# Tuning a nanobody against a bacterial DUF2007 protein

The target is a bacterial DUF2007 domain-containing protein: MAFSLFRVKYVPVYTAFDVNRAWIVQEKLLCNGIKASIEVESCTQADLCASKASYSVCVPGNKANKAKELLDK

The starting binder is a 124-residue nanobody: QVQLVESGGGLVQAGDSLTLSCAASGRTSILEGMGWFRQHPGKEREFVASIDLNGGSTYYADSVKGRFTISRDDVKNMVYLQMNSLKPEDTAVYYCAATTVRGGYEREQFYRYWGQGTQVTVSS

Folding the sequences together gives this model.
């Protein structure tokens, strides 16, 4: 059985350097009916990874403005 | 909210096989990956195996490669860990975990949801 996730183009609306913060933002968006995912932007070099990981909370492009409004308040 | 419930742990002898199961419920559509971690007595929890729920890619710790297999059942929302050729050093509490982060499926800090753990004991 093929499991298929067709993704509408997702765009970042919030970036954190602590995954716990990204989870809080994701939950807020989900509770307001906006589907949200977290993408990790890992460093490409080992000596840069210790302090450079970032976490982007991404939403469907057509929900980006609503998401940003929710997060500004 | 996502809930994870492990089952299948127990006491077995060296050389035996055992299958652990993890049932996921709640808002499982947000999950990007699921995996297994284990904690030996007095030690930090360590990665065992994980699966990317979108692409199906699997990841294994070197200590279990060739002996353990992670798989999923999309119909039942289950993830399994088949453990073959068990050794006394495999004795640990095994935790099912799930992440909403895409990427880094071996990295414990990315896993938000955790089961209560199931004990696996391998006697010699």
């Amino acid at each position: 059985m093929a499991f298929s996730l067709f993704r509408v183009k997702y765009v970042p609306v919030y970036t954190a350097f602590d995954v716990n913060r990204a989870w809080i933002v994701q939950e807020k968006l989900l509770c307001n009916g906006i589907k949200a995912s977290i993408e990790v932007e890992s460093c490409t070099q080992a000596d840069l990874c210790a302090s450079k990981a970032s976490y982007s909370v991404c939403v469907p492009g057509n929900k980006a403005n609503k998401a940003k409004e929710l997060l500004d308040k | 909210q996502v809930q994870l419930v492990e089952s299948g742990g127990g006491l077995v002898q060296a050389g035996d096989s055992l299958t652990l199961s993890c049932a996921a419920s709640g808002r499982t559509s947000i999950l990007e990956g699921m995996g297994w971690f284990r904690q030996h007595p007095g030690k930090e929890r360590e990665f065992v195996a994980s699966i990317d729920l979108n692409g199906g890619s699997t990841y294994y710790a070197d200590s279990v490669k060739g002996r353990f297999t992670i798989s999923r059942d999309d119909v039942k929302n289950m993830v399994y860990l088949q453990m073959n050729s068990l050794k006394p050093e495999d004795t640990a509490v095994y935790y099912c975990a799930a992440t909403t982060v895409r990427g880094g499926y071996e990295r414990e800090q990315f896993y938000r949801y955790w089961g209560q753990g199931t004990q696996v004991t391998v006697s010699s």

The site spans a helical patch of the target (Val19, Trp23, Gln26, Glu27, Leu30) and nearby strands (Ser37 to Val40, Ser42, Ala53, Tyr55). Numbering is sequential along each chain, with no antibody scheme.

Every structure here, and every call on whether binding rises, falls or holds, is computed rather than measured. Each step mutates the best design so far, and only improvements are kept.

## Step 1: T100W

Should T100W bind worse than the starting design? Yes, weaker binding is predicted. Position 100 lies in CDR3, the nanobody's third binding loop. Neither version has a reliable modelled pose, so contacts cannot explain the result.

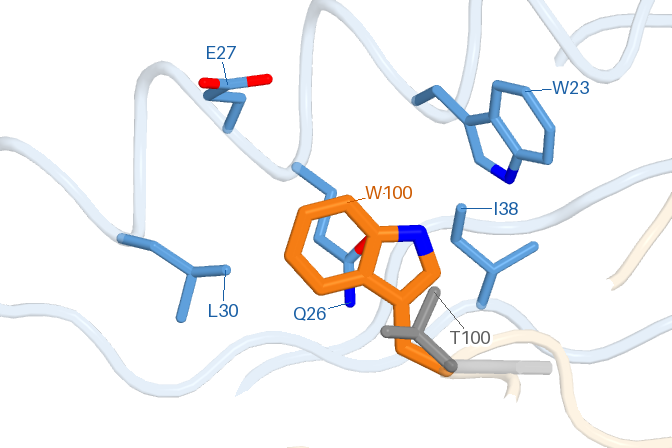
T100W, with the old side chain gray, the new one orange, and target Trp23, Gln26, Glu27, Leu30 and Ile38 blue. Dashes in these pictures mark polar contacts in a single prediction; a bond that most other predictions lack is treated as absent in the text.

## Step 2: Y111L

Does Y111L compromise recognition of the target? Yes, predicted recognition suffers. CDR3 trades an aromatic ring for a smaller, branched side chain, but the complex remains too uncertain to show why that hurts.

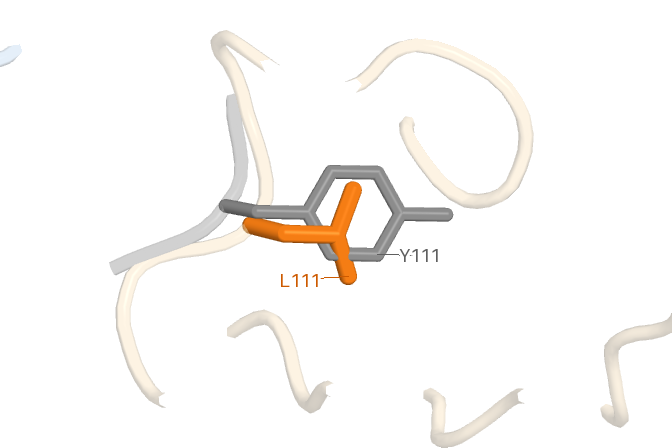
Y111L, with no target residue near enough to draw.

## Step 3: Q109E/F110N

What happens when the binder carries Q109E/F110N? Predicted binding improves greatly, and both CDR3 mutations are kept.

A credible pose now emerges. Binder Asn110 rests against target Tyr55 and hydrogen-bonds to it, a pairing that suits a small polar amide. Binder Glu109 only grazes target Val19, Trp23 and Tyr55. Asn110 has the clearer role, but the mutations arrive together and share the credit.

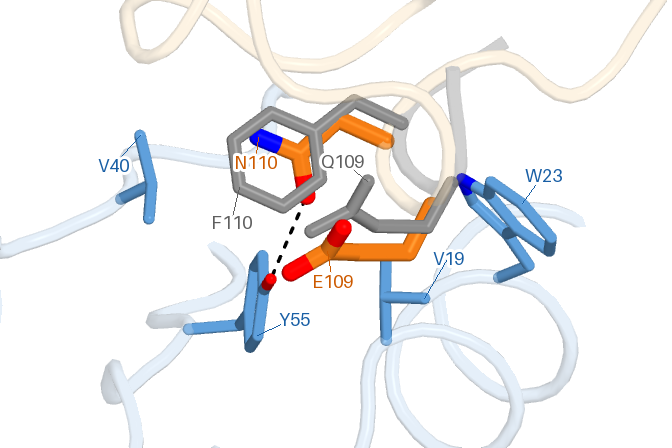
Q109E/F110N beside target Val19, Trp23, Val40 and Tyr55.

## Step 4: G104A

Might G104A bind more poorly? No, it is expected to bind better, and it is carried forward.

The CDR3 glycine brushes target Val40, while alanine also reaches lightly to Ser42. Its methyl group may fill a little space or steady the loop. The gain comes even though binder Arg102 loses its packing against target Glu39.

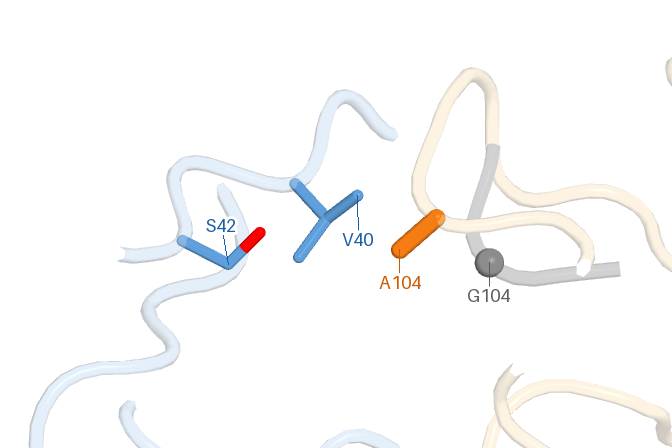
G104A beside target Val40 and Ser42.

## Step 5: T100E/G103V

What's the verdict on T100E/G103V? Unfavorable: much weaker predicted binding.

Beforehand, binder Thr100 hydrogen-bonds to target Gln26, and binder Gly103 skims target Val40. Afterward, no dependable pose remains. A longer, charged side chain might spoil the hydrogen bond, or valine might resist a loop shape that glycine allows.

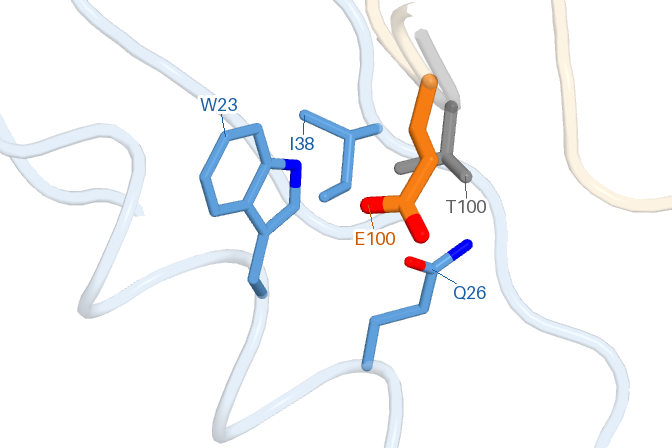
T100E beside target Trp23, Gln26 and Ile38.

## Step 6: E32W/T100P/V101T

Is E32W/T100P/V101T harmful or helpful to the complex? Harmful, according to the prediction.

In CDR1, tryptophan lies against target Ser37, which glutamate hardly reached. Proline keeps contact with target Gln26 but lacks threonine's hydroxyl and loses the hydrogen bond. Binder Thr101 retains valine's packing with target Ile38 and Tyr55 and gains a hydrogen bond to Trp23, but lets go of Val40. The losses may outweigh the gains.

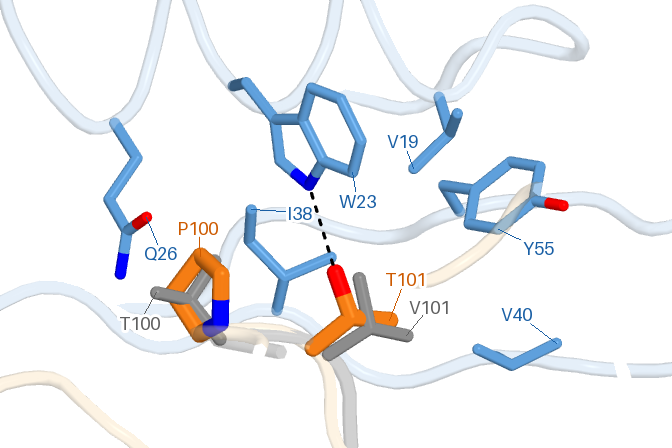
T100P/V101T among target Trp23, Gln26, Ile38, Val40 and Tyr55.

## Step 7: T100F/R107I

Should T100F/R107I bind worse than the best design so far? Yes, it is predicted to be far worse.

Phenylalanine exchanges the hydrogen bond to target Gln26 for glancing contacts with Trp23, Gln26 and Ile38. Farther along CDR3, isoleucine loses arginine's light touch on target Ser42, Ala53 and Tyr55. Binder Ala104 settles against target Val40, apparently without making up the difference.

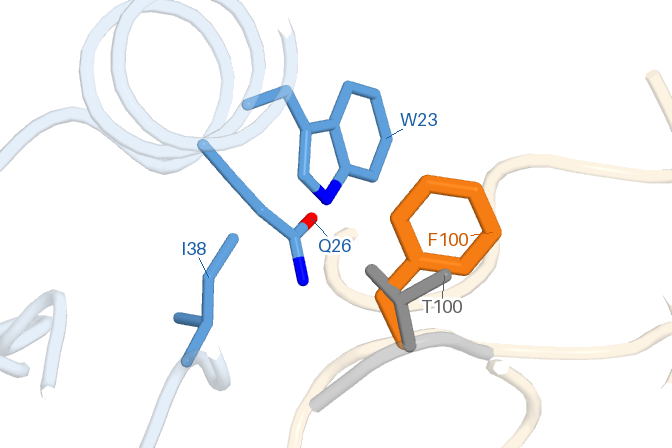
T100F beside target Trp23, Gln26 and Ile38.

## Step 8: G103D/A104T

Does G103D/A104T compromise recognition? Yes, modelled binding falls sharply.

Aspartate sits more firmly against target Val40 than glycine did, while threonine loses alanine's faint contacts with Val40 and Ser42. Pressing a charge against a hydrophobic side chain may be costly, as may losing glycine's flexibility.

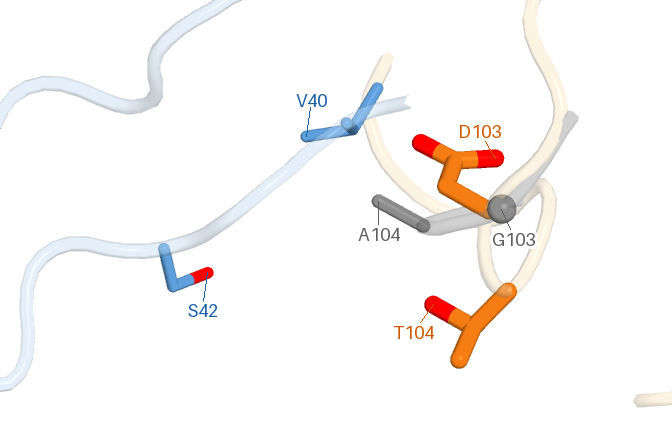
G103D/A104T beside target Val40 and Ser42.

## Step 9: E32Y/R102L

What happens to binding with E32Y/R102L? It is predicted to deteriorate severely.

In CDR3, Arg102 makes backbone-to-backbone hydrogen bonds with target Ile38 and Val40, plus a salt bridge to Glu39. Leucine keeps the backbone bonds and touches Glu39 but cannot pair with its charge. Binder Tyr32 makes closer contact with target Ser37 than glutamate did. The missing salt bridge is a plausible cause, though neither mutation is tested alone.

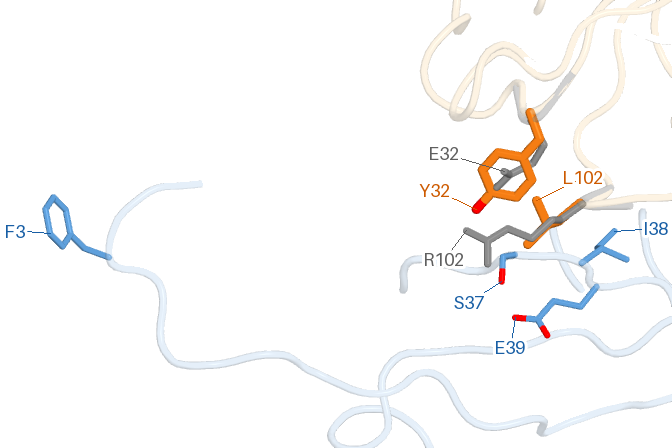
E32Y/R102L beside target Phe3, Ser37, Ile38 and Glu39.

## Step 10: V101A/R102W/R112N

Might V101A/R102W/R112N bind more poorly? Yes, far poorer binding is expected.

All three CDR3 positions were touching the target: 101 at Ile38, Val40 and Tyr55, 102 along the strand around Glu39, and 112 at Trp23. The variant cannot be placed reliably. Shrinking a hydrophobic anchor while removing the neighboring salt bridge may undo the loop's grip.

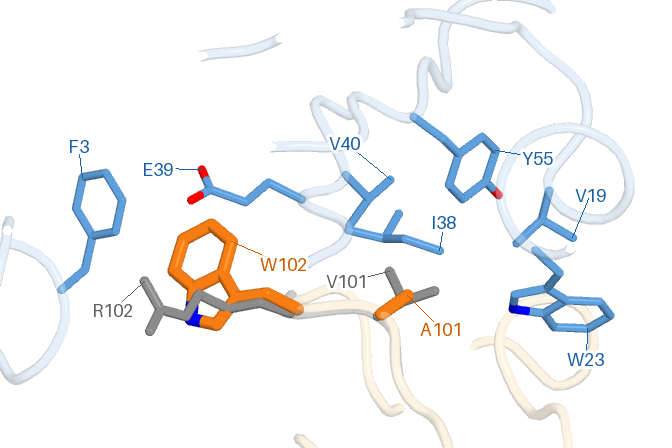
V101A/R102W, laid onto the earlier pose, near target Trp23, Ile38, Glu39, Val40 and Tyr55.

## Step 11: V101M/R102L

What's the verdict on V101M/R102L? Strongly unfavorable for predicted binding.

Again the pose becomes uncertain. Methionine is hydrophobic but may be too long for valine's place among target Ile38, Val40 and Tyr55. Leucine also removes the charge that paired with target Glu39.

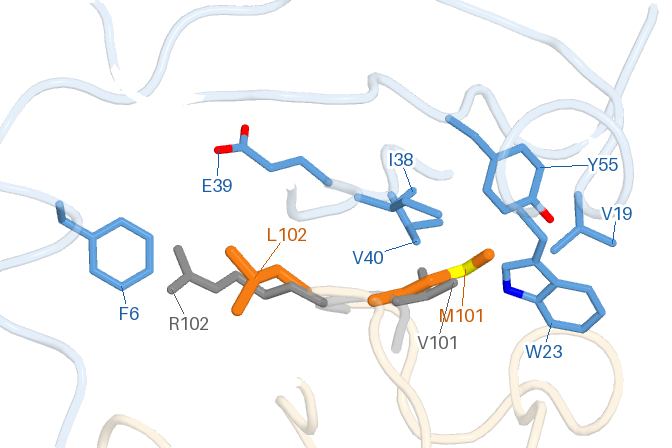
V101M/R102L near target Trp23, Ile38, Glu39, Val40 and Tyr55.

## Step 12: I30G/T100V/N110L

Is I30G/T100V/N110L harmful or helpful? Very harmful to computed binding.

Valine and leucine resemble the threonine and asparagine they replace in size, but their side chains cannot hydrogen-bond. Only packing remains, with target Gln26 for valine and with Val19 and Tyr55 for leucine. In CDR1, glycine loses a slight contact with target Leu30.

Nearby, binder Val101 leaves target Tyr55, and binder Arg102 loses its backbone bond to target Val40. The polar side chains may therefore help align the whole loop.

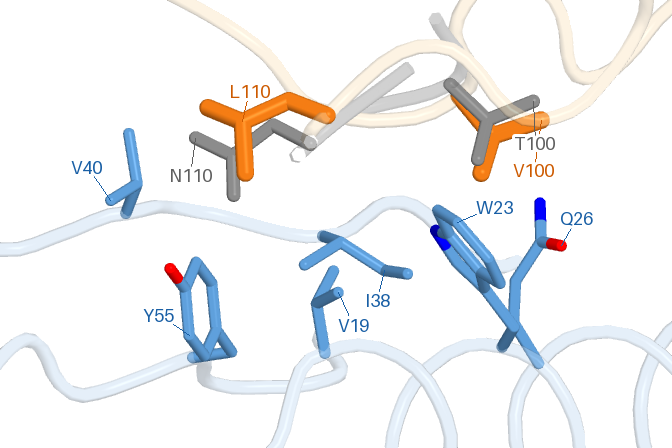
T100V/N110L near target Val19, Trp23, Gln26 and Tyr55.

## Step 13: I30S/R102L/A104G

Should I30S/R102L/A104G bind worse than the best design so far? Yes, a large drop is predicted.

Serine loses isoleucine's slight contact with target Leu30. Leucine again preserves the backbone bonds while giving up the salt bridge to target Glu39. Glycine reverses the helpful mutation of step 4 and no longer reaches target Ser42. Each could contribute.

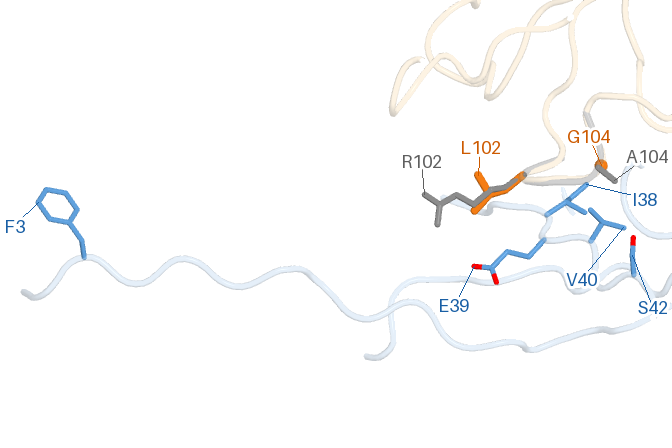
R102L/A104G beside target Ile38, Glu39, Val40 and Ser42.

## Step 14: G55D/A104L/R112N

Does G55D/A104L/R112N compromise recognition? No, predicted recognition improves, and all three mutations are kept.

Leucine packs against target Val40, which alanine only brushed. Binder Asn112 lies against target Trp23 as arginine did, and CDR2 position 55 makes no lasting contact before or after.

Elsewhere, target Trp23 gains a hydrogen bond from binder Thr100 and packing from binder Val101. Binder Arg102 now packs against target Glu39, with the salt bridge no longer seen. A snugger CDR3 may explain the gain, but no single mutation can claim it.

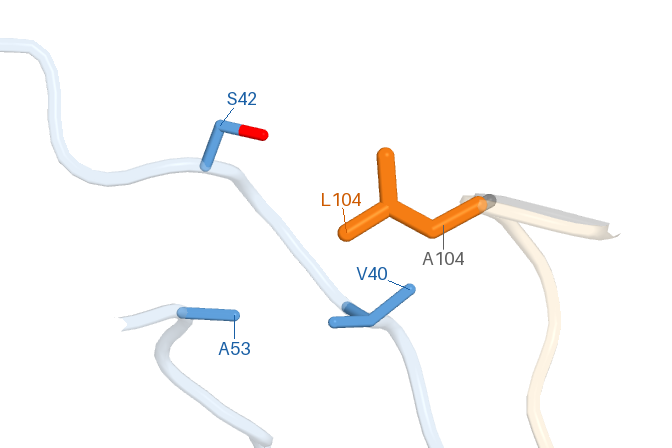
A104L beside target Val40, Ser42 and Ala53.

## Step 15: E109Y/N110R

Might E109Y/N110R bind more poorly? Yes, much poorer binding is expected.

Binder Glu109 only skirts target Val19 and Trp23, whereas binder Asn110 both packs and hydrogen-bonds with target Tyr55. With the larger replacements, no convincing pose is found, perhaps because they crowd this corner of the site.

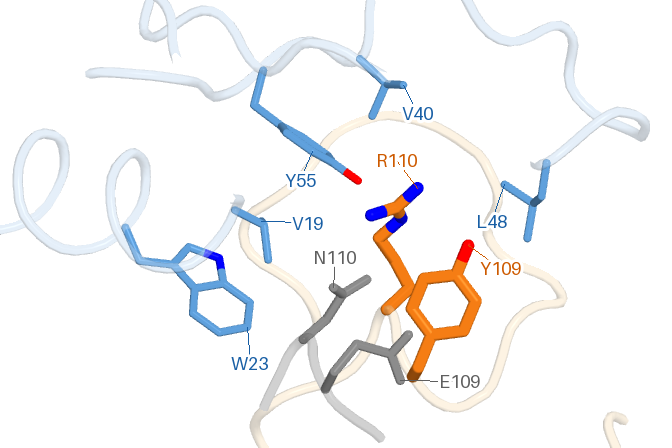
E109Y/N110R near target Val19, Trp23, Val40, Leu48 and Tyr55.

## Step 16: E32K/R102P

What's the verdict on E32K/R102P? Unfavorable: predicted binding is far weaker.

The variant has no trustworthy pose. Proline lacks a backbone NH, so it probably disrupts the pairing of binder position 102 with target Ile38 and Val40. It also removes the arginine lying against target Glu39. Lysine reverses a charge near target Ser37, with unknown effect.

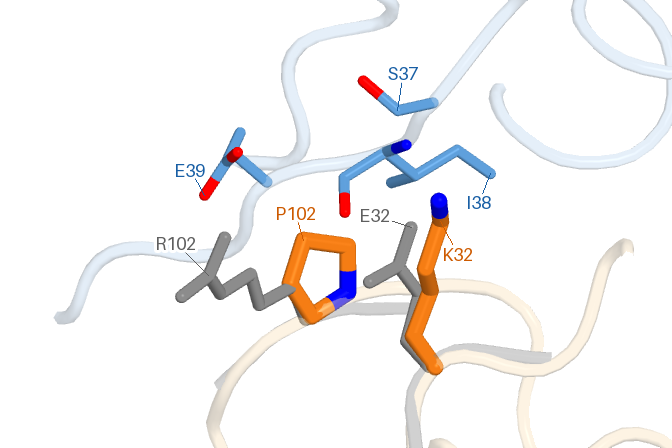
E32K/R102P, laid onto the earlier pose, beside target Ser37, Ile38 and Glu39.

## What this target wants

The best design overall comes from step 14 and carries G55D/G104L/Q109E/F110N/R112N relative to the start. Its predicted binding is far better than the starting design's, though the modelled interface is only moderately certain.

Its sequence is: QVQLVESGGGLVQAGDSLTLSCAASGRTSILEGMGWFRQHPGKEREFVASIDLNDGSTYYADSVKGRFTISRDDVKNMVYLQMNSLKPEDTAVYYCAATTVRGLYEREENYNYWGQGTQVTVSS

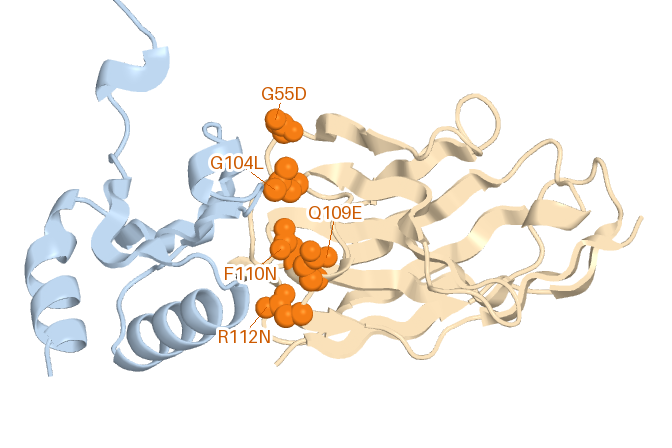
The final complex, with the target pale blue, the binder pale orange and side chains that differ from the start as orange spheres.

The predictions favor an interface carried by CDR3, supported by a salt bridge from CDR1 Arg27 to target Glu27. Most mutations came in groups, so preferences at individual positions are inferences.

Small polar side chains suit binder positions 100 and 110: threonine hydrogen-bonds to target Trp23 and Gln26, and asparagine, introduced alongside Glu109, to target Tyr55. Hydrophobic ones suit 101 and 104: a compact valine among target Trp23, Ile38, Val40 and Tyr55, and alanine or leucine facing Val40. Binder position 102 favors arginine beside target Glu39, with a backbone free to pair with Ile38 and Val40. At binder position 112, either arginine or asparagine can rest on target Trp23.

The same predictions argue against proline or hydrophobic replacements at binder position 102, resizing Val101, replacing Gly103, and trading the hydrogen bonds of Thr100 and Asn110 for greasier or bulkier side chains.